# Mutating a nanobody at its interface with VapC

The starting design was a 113-residue nanobody, modelled with its three CDR loops and part of its framework against a largely helical surface of the tRNA(fMet)-specific endonuclease VapC.

Target sequence: MIYVLDTHVLIWYFIGSKRLKRKLREKIEEVRNAGGRLLVPTIVLAEALAIAEKGKVKFDFQDMYQLIKNESEFEIISFSPEILEEVLHTQIPEIHDRIIVATAKFYKAWILTKDKIIRESGEVEKL

Starting nanobody: QVQLQESGGGLVQPGGSLRLSCAASGTFDEYAILGWYRQAPGKERELVASIFSGGNTRYAESVEGRFTISRDNVKNTLYLQMNSLKPEDTAMYYCRDFTRMSWGQGTQVTVSS

Predicted structure:
């Protein structure tokens, strides 16, 4: 089973935030224990970096990035032309979320998100 | 605010063991990811072990099978058991709580004959 993490889910997981619902946290841990695949789009990393630099959420981006790179279950996914083709057929208003959803569609992955627009879109399987 | 205090370092011969401890002035968050980093002179800090909220552990390839990370939520303490130590393990060791921006002063581990 393949899962894509959106930006806030990724950050909340790494900082231990209670804003991350237990169900989503348990799924991430389950996937990691089973040797499954957690996809981290590069747009998600770019957004996380911006959030860290603005200081709205306090966390060390480099620590998170190093932990992601050191874990085989986390896969960093580039925003490729092939994913851009999927973006053209994805109906999400905000472009960053649209790219994240399109990445999930391209990999036939489920998305781990709290975003109501994404969850209600019908574009992708969700948890 | 929250301070991390590492202890348990020292001088040890190759093949020896040490147990590092990390105490926090506050409580570790239930869901916090905790880790141990090390930094040798002239090198970047590297993550050597981490423990996740569900109890899952991960290790750098260079220490896997030799180091064990654990946490005690009652005592609010993070541990690193280091066995079969090698000269390459010589470094300043730091504990890390990923919910926090600050670093402790670290504890020196020196492995030499």
């Amino acid at each position: 089973m393949i899962y894509v993490l959106d930006t806030h889910v990724l950050i909340w997981y790494f900082i231990g935030s209670k804003r991350l619902k237990r169900k989503l946290r348990e799924k991430i841990e389950e996937v990691r224990n089973a040797g499954g695949r957690l996809l981290v789009p590069t747009i998600v990393l770019a957004e996380a970096l911006a959030i860290a630099e603005k200081g709205k959420v306090k966390f060390d981006f480099q620590d998170m990035y190093q932990l992601i790179k050191n874990e085989s279950e986390f896969e960093i996914i580039s925003f490729s032309p092939e994913i851009l083709e999927e973006v053209l057929h994805t109906q999400i208003p905000e472009i960053h979320d649209r790219i994240i959803v399109a990445t999930a569609k391209f990999y036939k992955a489920w998305i781990l998100t709290k975003d109501k627009i994404i969850r209600e879109s019908g574009e992708v399987e969700k948890l | 605010q929250v301070q991390l205090q590492e202890s348990g370092g020292g001088l040890v011969q190759p093949g020896g063991s040490l147990r590092l401890s990390c105490a926090a002035s506050g409580t570790f968050d239930e869901y916090a990811i905790l880790g141990w980093y090390r930094q040798a002179p002239g090198k970047e800090r590297e993550l050597v072990a981490s423990i996740f909220s569900g109890g899952n552990t991960r290790y750098a390839e260079s220490v896997e099978g030799r180091f064990t990370i654990s946490r005690d939520n009652v005592k609010n303490t993070l541990y690193l058991q280091m066995n079969s130590l090698k000269p390459e393990d010589t470094a300043m060791y730091y504990c890390r709580d990923f919910t926090r921006m600050s670093w402790g002063q670290g504890t020196q581990v020196t492995v030499s004959s």

Every structure and change in binding described here was computed, and none was measured. Numbering is sequential along each chain and follows no antibody scheme.

The nanobody's Ile33, Phe52 and Phe98 gathered around a hydrophobic patch formed by target Tyr13, Phe14 and Leu67. CDR2 also reached target Glu29, Arg32 and Asn33, while Arg96 in CDR3 paired with target Asp60 and Asp63. From the framework, Tyr37 hydrogen-bonded to that same Asp63.

## 1. N56I

The first candidate replaced Asn56 in CDR2, which hydrogen-bonded to target Glu29 and Asn33. It ranked higher and became the incumbent.

Ile56 packed against target Arg32 and Asn33. The backbone of binder Gly54 gained a hydrogen bond to target Glu29, while binder Arg58 lost its bond to the target's Arg32 backbone. Packing against the carbon portions of polar side chains probably outweighed the lost bonds.

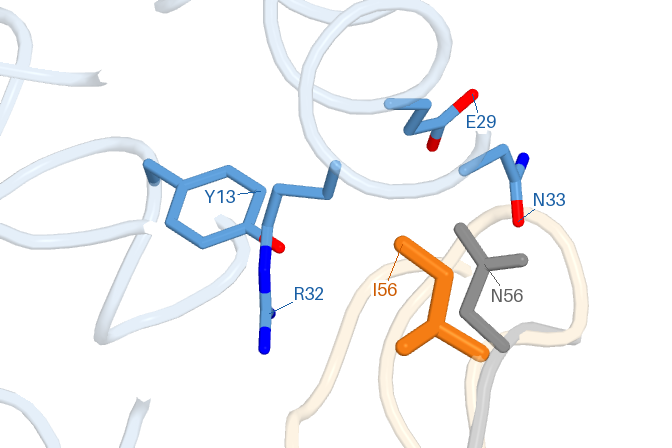
N56I is shown with the old side chain in gray, the new one in orange, and target Tyr13, Glu29, Arg32 and Asn33 in blue. Each close-up shows one of several predicted models, with close polar atoms joined by dashes; only those that persist from model to model count as bonds in the text.

## 2. Y31V

Tyr31 in CDR1 lay against target Gly16, Lys18 and Arg25. With valine there, the candidate was predicted to bind worse.

Val31 kept the Gly16 and Arg25 contacts but missed Lys18, and binder Gly54 lost its bond to target Glu29. In this background, shortening the side chain apparently cost contacts without bringing replacements.

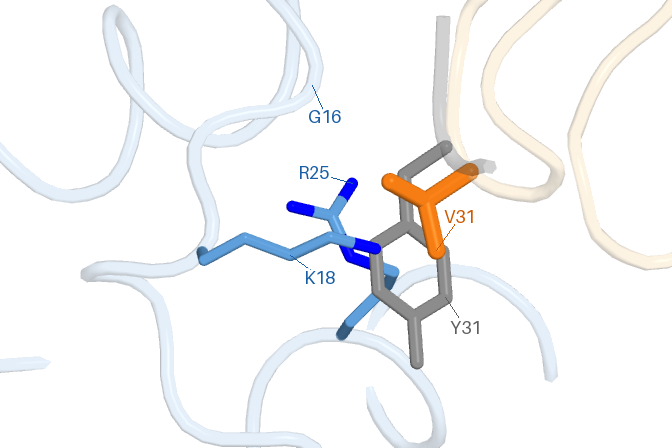
Y31V is shown beside target Gly16, Lys18 and Arg25.

## 3. I33Y and R96K

This pair changed binder Ile33, which touched target Phe14 and Leu67, and binder Arg96, which formed salt bridges with target Asp60 and Asp63. The candidate ranked lower.

Tyr33 kept the same partners, but Lys96 paired only with Asp63. Lysine may span neighbouring carboxylates less well than arginine's broad guanidinium group, although either mutation could have caused the decline.

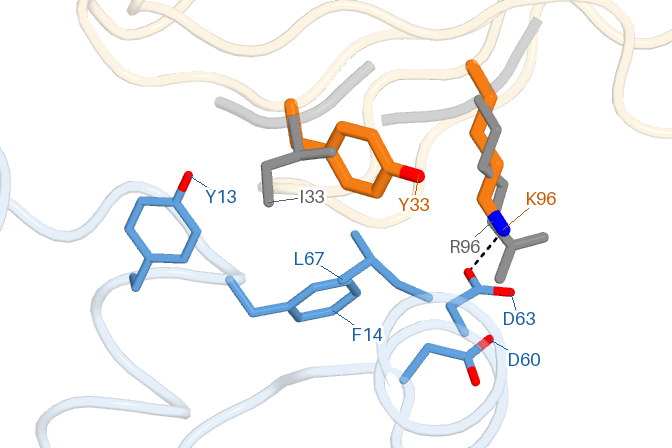
I33Y and R96K appear with target Tyr13, Phe14, Asp60, Asp63 and Leu67.

## 4. Y31L

Leucine replaced binder Tyr31, whose ring rested on target Gly16, Lys18 and Arg25. The mutation was predicted to be deleterious.

Like valine, Leu31 reached only Gly16 and Arg25. Their shared loss suggested that contact with target Lys18 was useful to this incumbent.

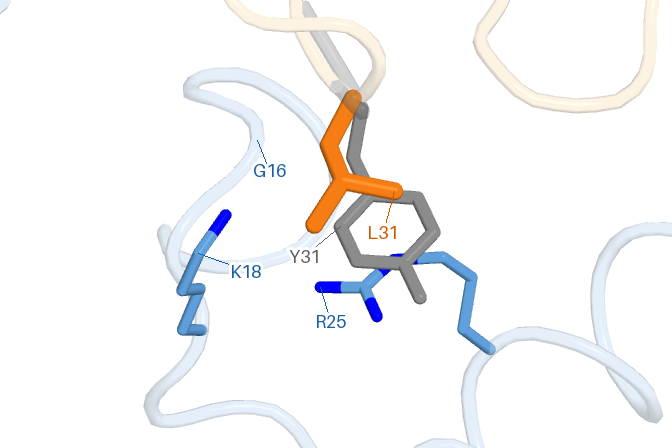
Y31L is drawn with target Gly16, Lys18 and Arg25.

## 5. I33F and F98G

Both mutated binder residues, Ile33 and Phe98, contacted target Phe14 and Leu67, and Phe98 also met Asp63. This candidate ranked far lower.

It could not be placed reliably on the target, so its contacts were unknown. Removing the ring at 98 may have uncovered the hydrophobic patch, and adding one at 33 may have crowded it.

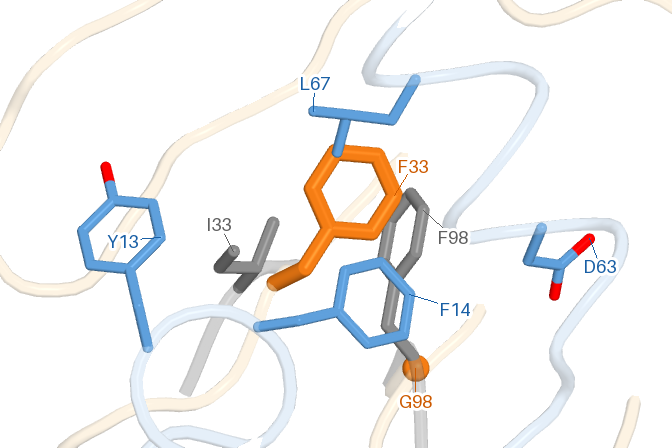
I33F and F98G are overlaid on the earlier design's pose, near target Tyr13, Phe14, Asp63 and Leu67.

## 6. F52Y

This mutation added a hydroxyl to Phe52 in CDR2, which sat against target Tyr13, Arg32 and Leu67. It was predicted to be roughly neutral, and the incumbent stayed.

Tyr52 hydrogen-bonded to target Arg32 and Glu71 but left Leu67. Binder Ser53 and Gly54 lost their bonds to target Glu29, and binder Arg58 lost its salt bridge to Glu71. The new polar contacts seemed merely to displace existing ones.

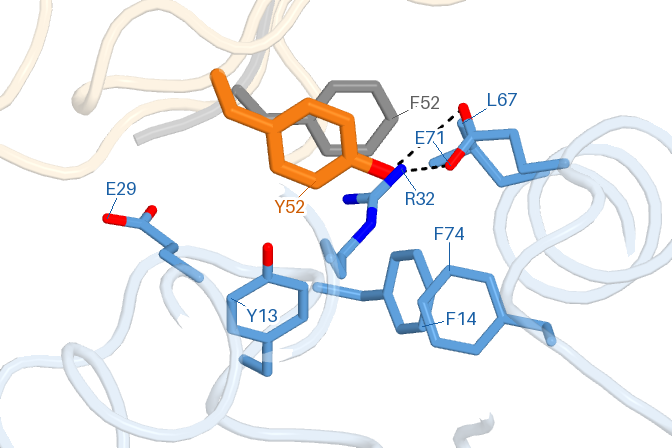
F52Y is shown among target residues including Tyr13, Glu29, Arg32, Leu67 and Glu71.

## 7. I33T and R100S

Binder Ile33 touched target Phe14 and Leu67, whereas Arg100 in CDR3 had no consistent partner. Changing them to threonine and serine was predicted to be beneficial, and both joined N56I in the incumbent.

Thr33 packed against target Phe14 and hydrogen-bonded to its backbone, while Ser100 only grazed target Asp60. Binder Phe98 gained a backbone bond with Asp60, which binder Met101 stopped touching, and framework Leu47 met target Leu67. The added backbone bonding plausibly helped, but neither mutation was tested alone.

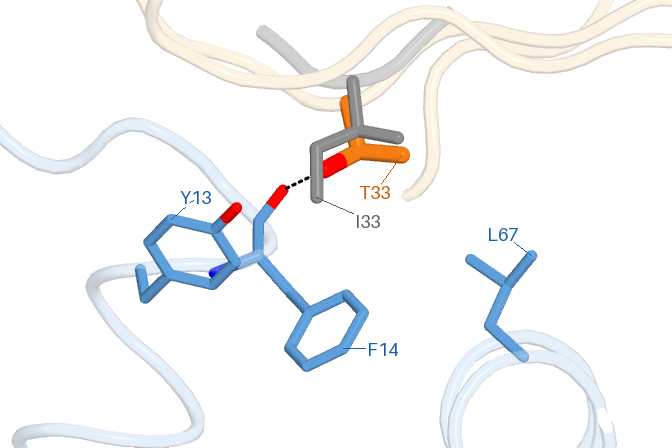
I33T appears beside target Tyr13, Phe14 and Leu67.

## 8. G54S and S100G

Binder Gly54 bonded through its backbone to target Glu29, and binder Ser100 brushed target Asp60. With their residue types exchanged, predicted binding was far worse.

No dependable binding pose emerged. A side chain at 54 might have distorted the CDR2 turn, or glycine at 100 might have loosened CDR3.

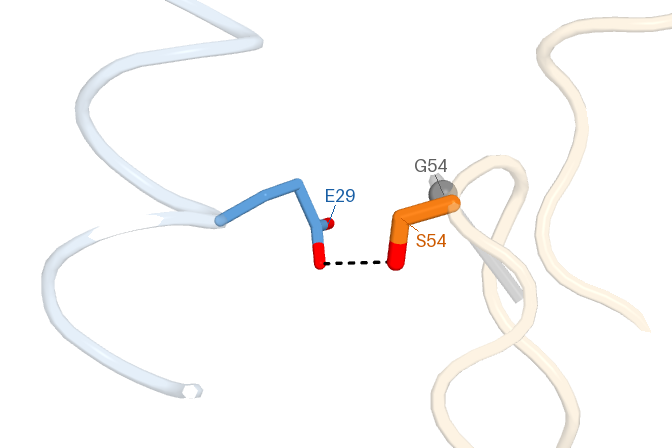
G54S is shown next to target Glu29.

## 9. R96Q

Glutamine removed the charge of binder Arg96, the salt-bridge partner of target Asp60 and Asp63. The candidate ranked far below the incumbent.

Its position on the target was uncertain. Because this was a single mutation, it pointed to Arg96 itself, probably as a positive charge suited to this acidic patch.

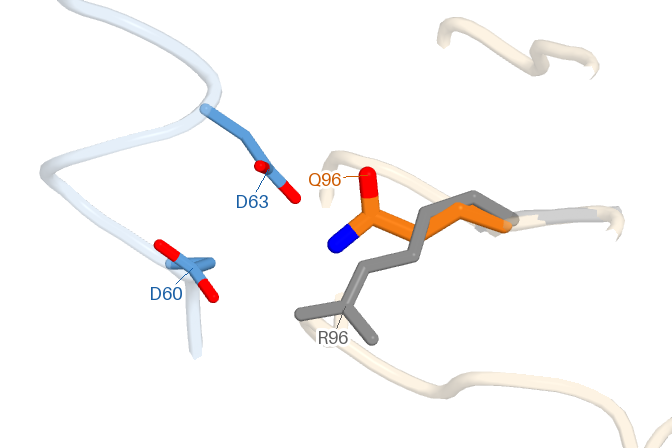
R96Q is laid onto the earlier design's pose beside target Asp60 and Asp63.

## 10. F52L

In the incumbent, binder Phe52 nestled among target Tyr13, Phe14, Arg32 and Leu67. Substituting leucine was predicted to be strongly deleterious.

The complex could not be modelled with confidence. Since tyrosine had been tolerated, the site probably needed the size and flat face of an aromatic ring.

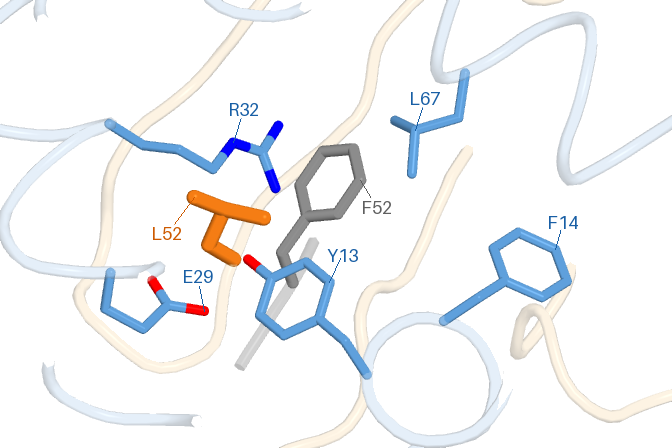
F52L is drawn with target Tyr13, Phe14, Glu29, Arg32 and Leu67.

## 11. G54A

A methyl group was added at binder Gly54, whose backbone bonded to target Glu29. This candidate was predicted to bind much worse.

Ala54 scarcely reached Glu29. Binder Thr33 lost its backbone pairing with target Phe14, and binder Phe52 lost target Phe14 and Arg32. Gains, including a salt bridge from binder Asp29 to target Lys18, did not compensate. Even a small side chain here apparently shifted how the loops sat.

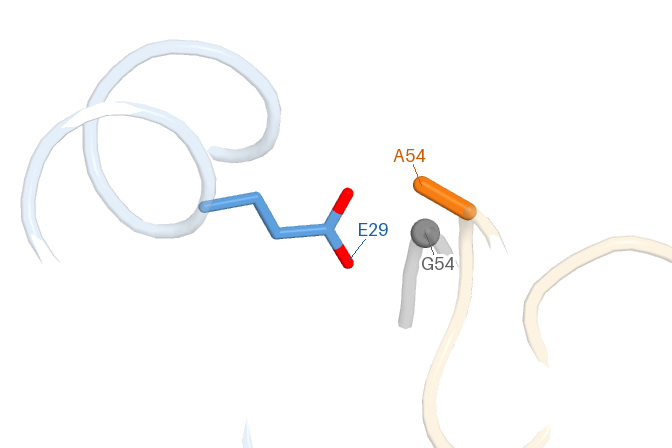
G54A appears next to target Glu29.

## 12. A32Y and I56H

Binder Ala32 lightly touched target Phe14, Ile15 and Gly16, while binder Ile56 lay along target Glu29, Arg32 and Asn33. With tyrosine and histidine in their places, the candidate ranked far lower.

There was no trustworthy pose to inspect. Tyrosine may have been too bulky, or histidine a poor substitute for aliphatic packing, and the effects could not be separated.

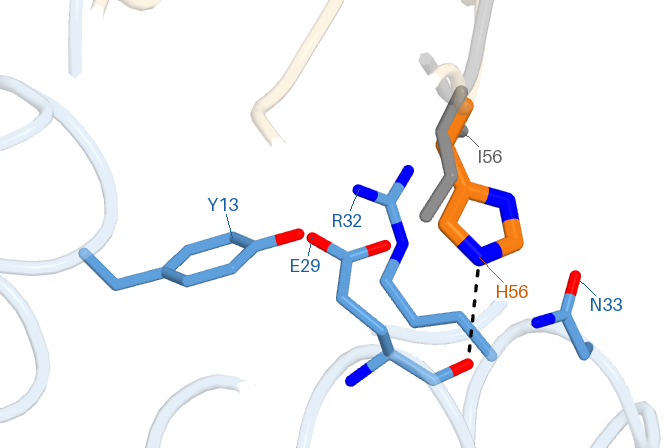
I56H is shown with target Tyr13, Glu29, Arg32 and Asn33.

## 13. Y31R

Arginine replaced binder Tyr31, which at this stage contacted target Gly16 and Arg25. The predicted effect was strongly deleterious.

Arg31 lay against target Lys18 and Arg25, with its charge close to the latter's, and binder Thr33 lost its backbone pairing with target Phe14. Repulsion between positive charges was the likely problem.

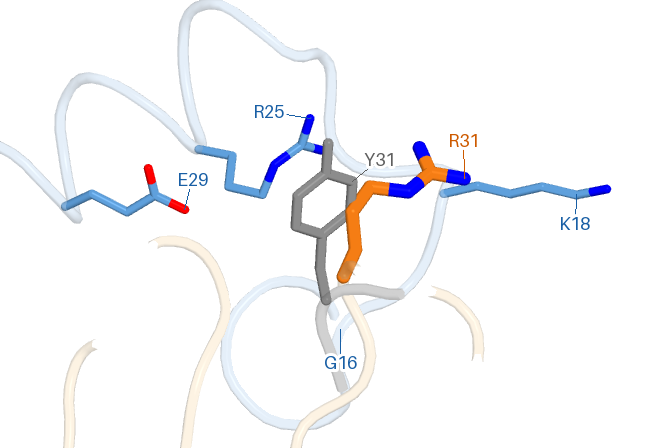
Y31R is drawn near target Gly16, Lys18, Arg25 and Glu29.

## 14. S53T

Ser53 in CDR2 touched target Arg25 and hydrogen-bonded to Glu29. The threonine candidate ranked lower.

Thr53 kept the packing but lost the bond. Binder Phe52 also came away from target Phe14 and Arg32, and the backbone pairing of binder Thr33 moved from target Phe14 to Ile15. Despite some new packing elsewhere, the extra methyl probably disturbed the close fit of CDR2.

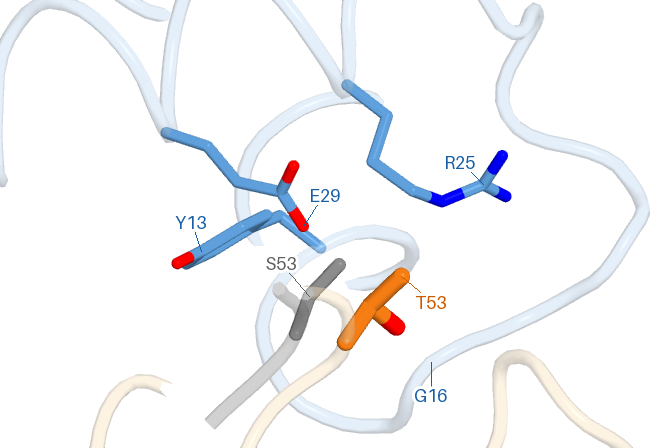
S53T appears with target Tyr13, Gly16, Arg25 and Glu29.

## 15. Y31V

Valine again replaced binder Tyr31, now in a background carrying I33T and R100S, where the ring touched target Gly16 and Arg25. The candidate was predicted to bind better and became the incumbent.

Val31 touched only Arg25, but binder Asp29 gained packing and a salt bridge with target Lys18. Binder Thr33 switched its backbone pairing from target Phe14 to Ile15, while binder Leu47 and Phe52 lost target Leu67 and Arg32, respectively.

In candidate 2, the same mutation had cost a Lys18 contact. Here tyrosine had none to lose, and the smaller residue may have let CDR1 settle differently.

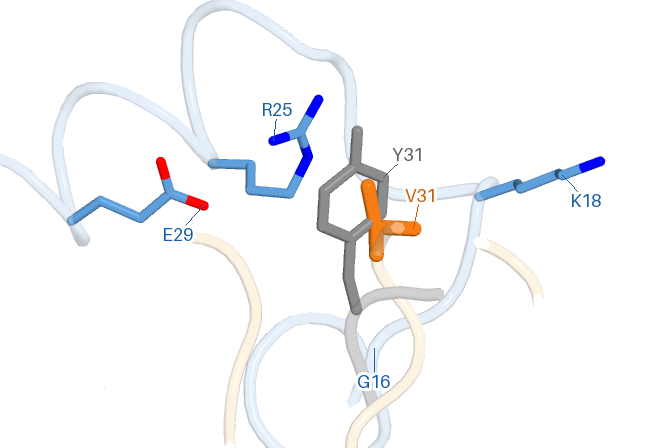
Y31V is shown among target Gly16, Lys18, Arg25 and Glu29.

## 16. S53A and F98L

This pair altered binder Ser53, which touched target Arg25 and bonded to Glu29, and binder Phe98, which rested on target Phe14 and Ile15. It ranked far lower.

Ala53, lacking a hydroxyl, only skimmed its former partners, and Leu98 met target Ile15 and Leu67 but not Phe14. Binder Arg96 regained a salt bridge to target Asp63, while binder Tyr37 lost its bond there. Losing the hydroxyl, the ring or both could have been responsible.

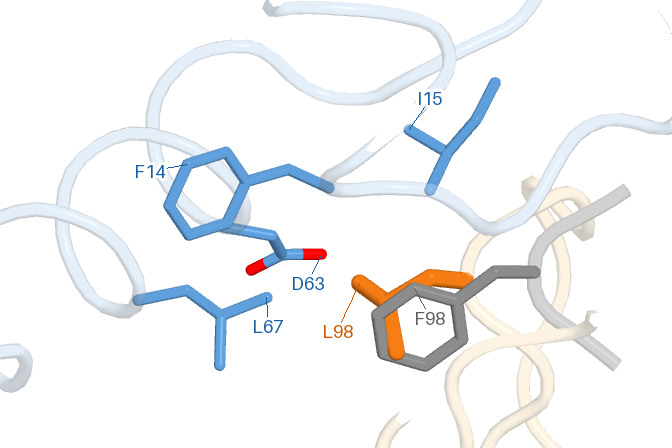
F98L is drawn beside target Phe14, Ile15, Asp63 and Leu67.

## 17. I56L

Binder Ile56, packed against target Glu29, Arg32 and Asn33, was exchanged for its isomer leucine. Predicted binding was far worse, and the incumbent stood.

Leu56 missed Asn33. Binder Val31 and Ser53 both lost target Arg25, with Val31 moving onto target Gly16, Ser17 and Lys18. Isoleucine's branching probably fitted this helix better, although the contacts did not fully explain so large a drop.

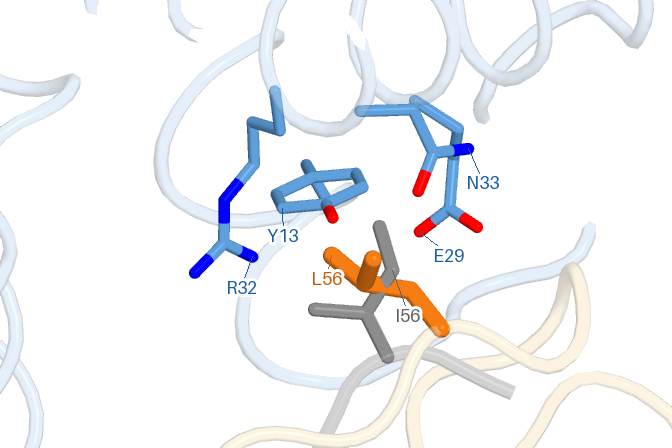
I56L appears with target Tyr13, Glu29, Arg32 and Asn33.

## What VapC wants from a binder

The best design was candidate 15, carrying Y31V, I33T, N56I and R100S. It ranked far higher than the start, and its interface was predicted with confidence.

Final nanobody: QVQLQESGGGLVQPGGSLRLSCAASGTFDEVATLGWYRQAPGKERELVASIFSGGITRYAESVEGRFTISRDNVKNTLYLQMNSLKPEDTAMYYCRDFTSMSWGQGTQVTVSS

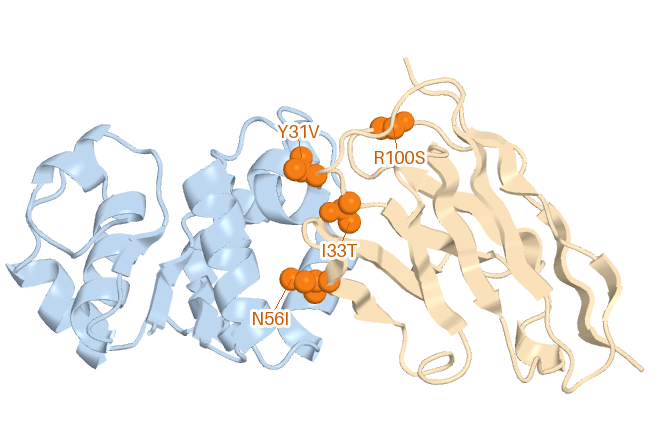
The final complex is shown with the target in pale blue, the binder in pale orange, and side chains changed from the start as orange spheres.

The predictions favored aromatic coverage of target Tyr13, Phe14, Ile15 and Leu67, supplied by binder Phe52 and Phe98. The evidence was firmer at 52, because 98 was only mutated in pairs. Along the target helix bearing Glu29, they favored a closely fitted CDR2, with serine at 53 and glycine at 54 for hydrogen bonding and isoleucine at 56 for packing.

In CDR1, the preferred arrangement had Thr33 bonded to the target backbone and Asp29 paired with target Lys18. Valine at 31 helped only once I33T and R100S were present. Binder Tyr37 and Arg58, never mutated, supplied polar partners for target Asp63 and Glu71. Arginine was favored over glutamine at binder position 96, although its salt bridges did not persist in the final model.

The predictions argued against a positive charge at binder position 31, any side chain at 54, and the loss of the ring at 52. They also warned against assuming that conservative swaps are safe in CDR2, where both S53T and I56L lowered predicted binding.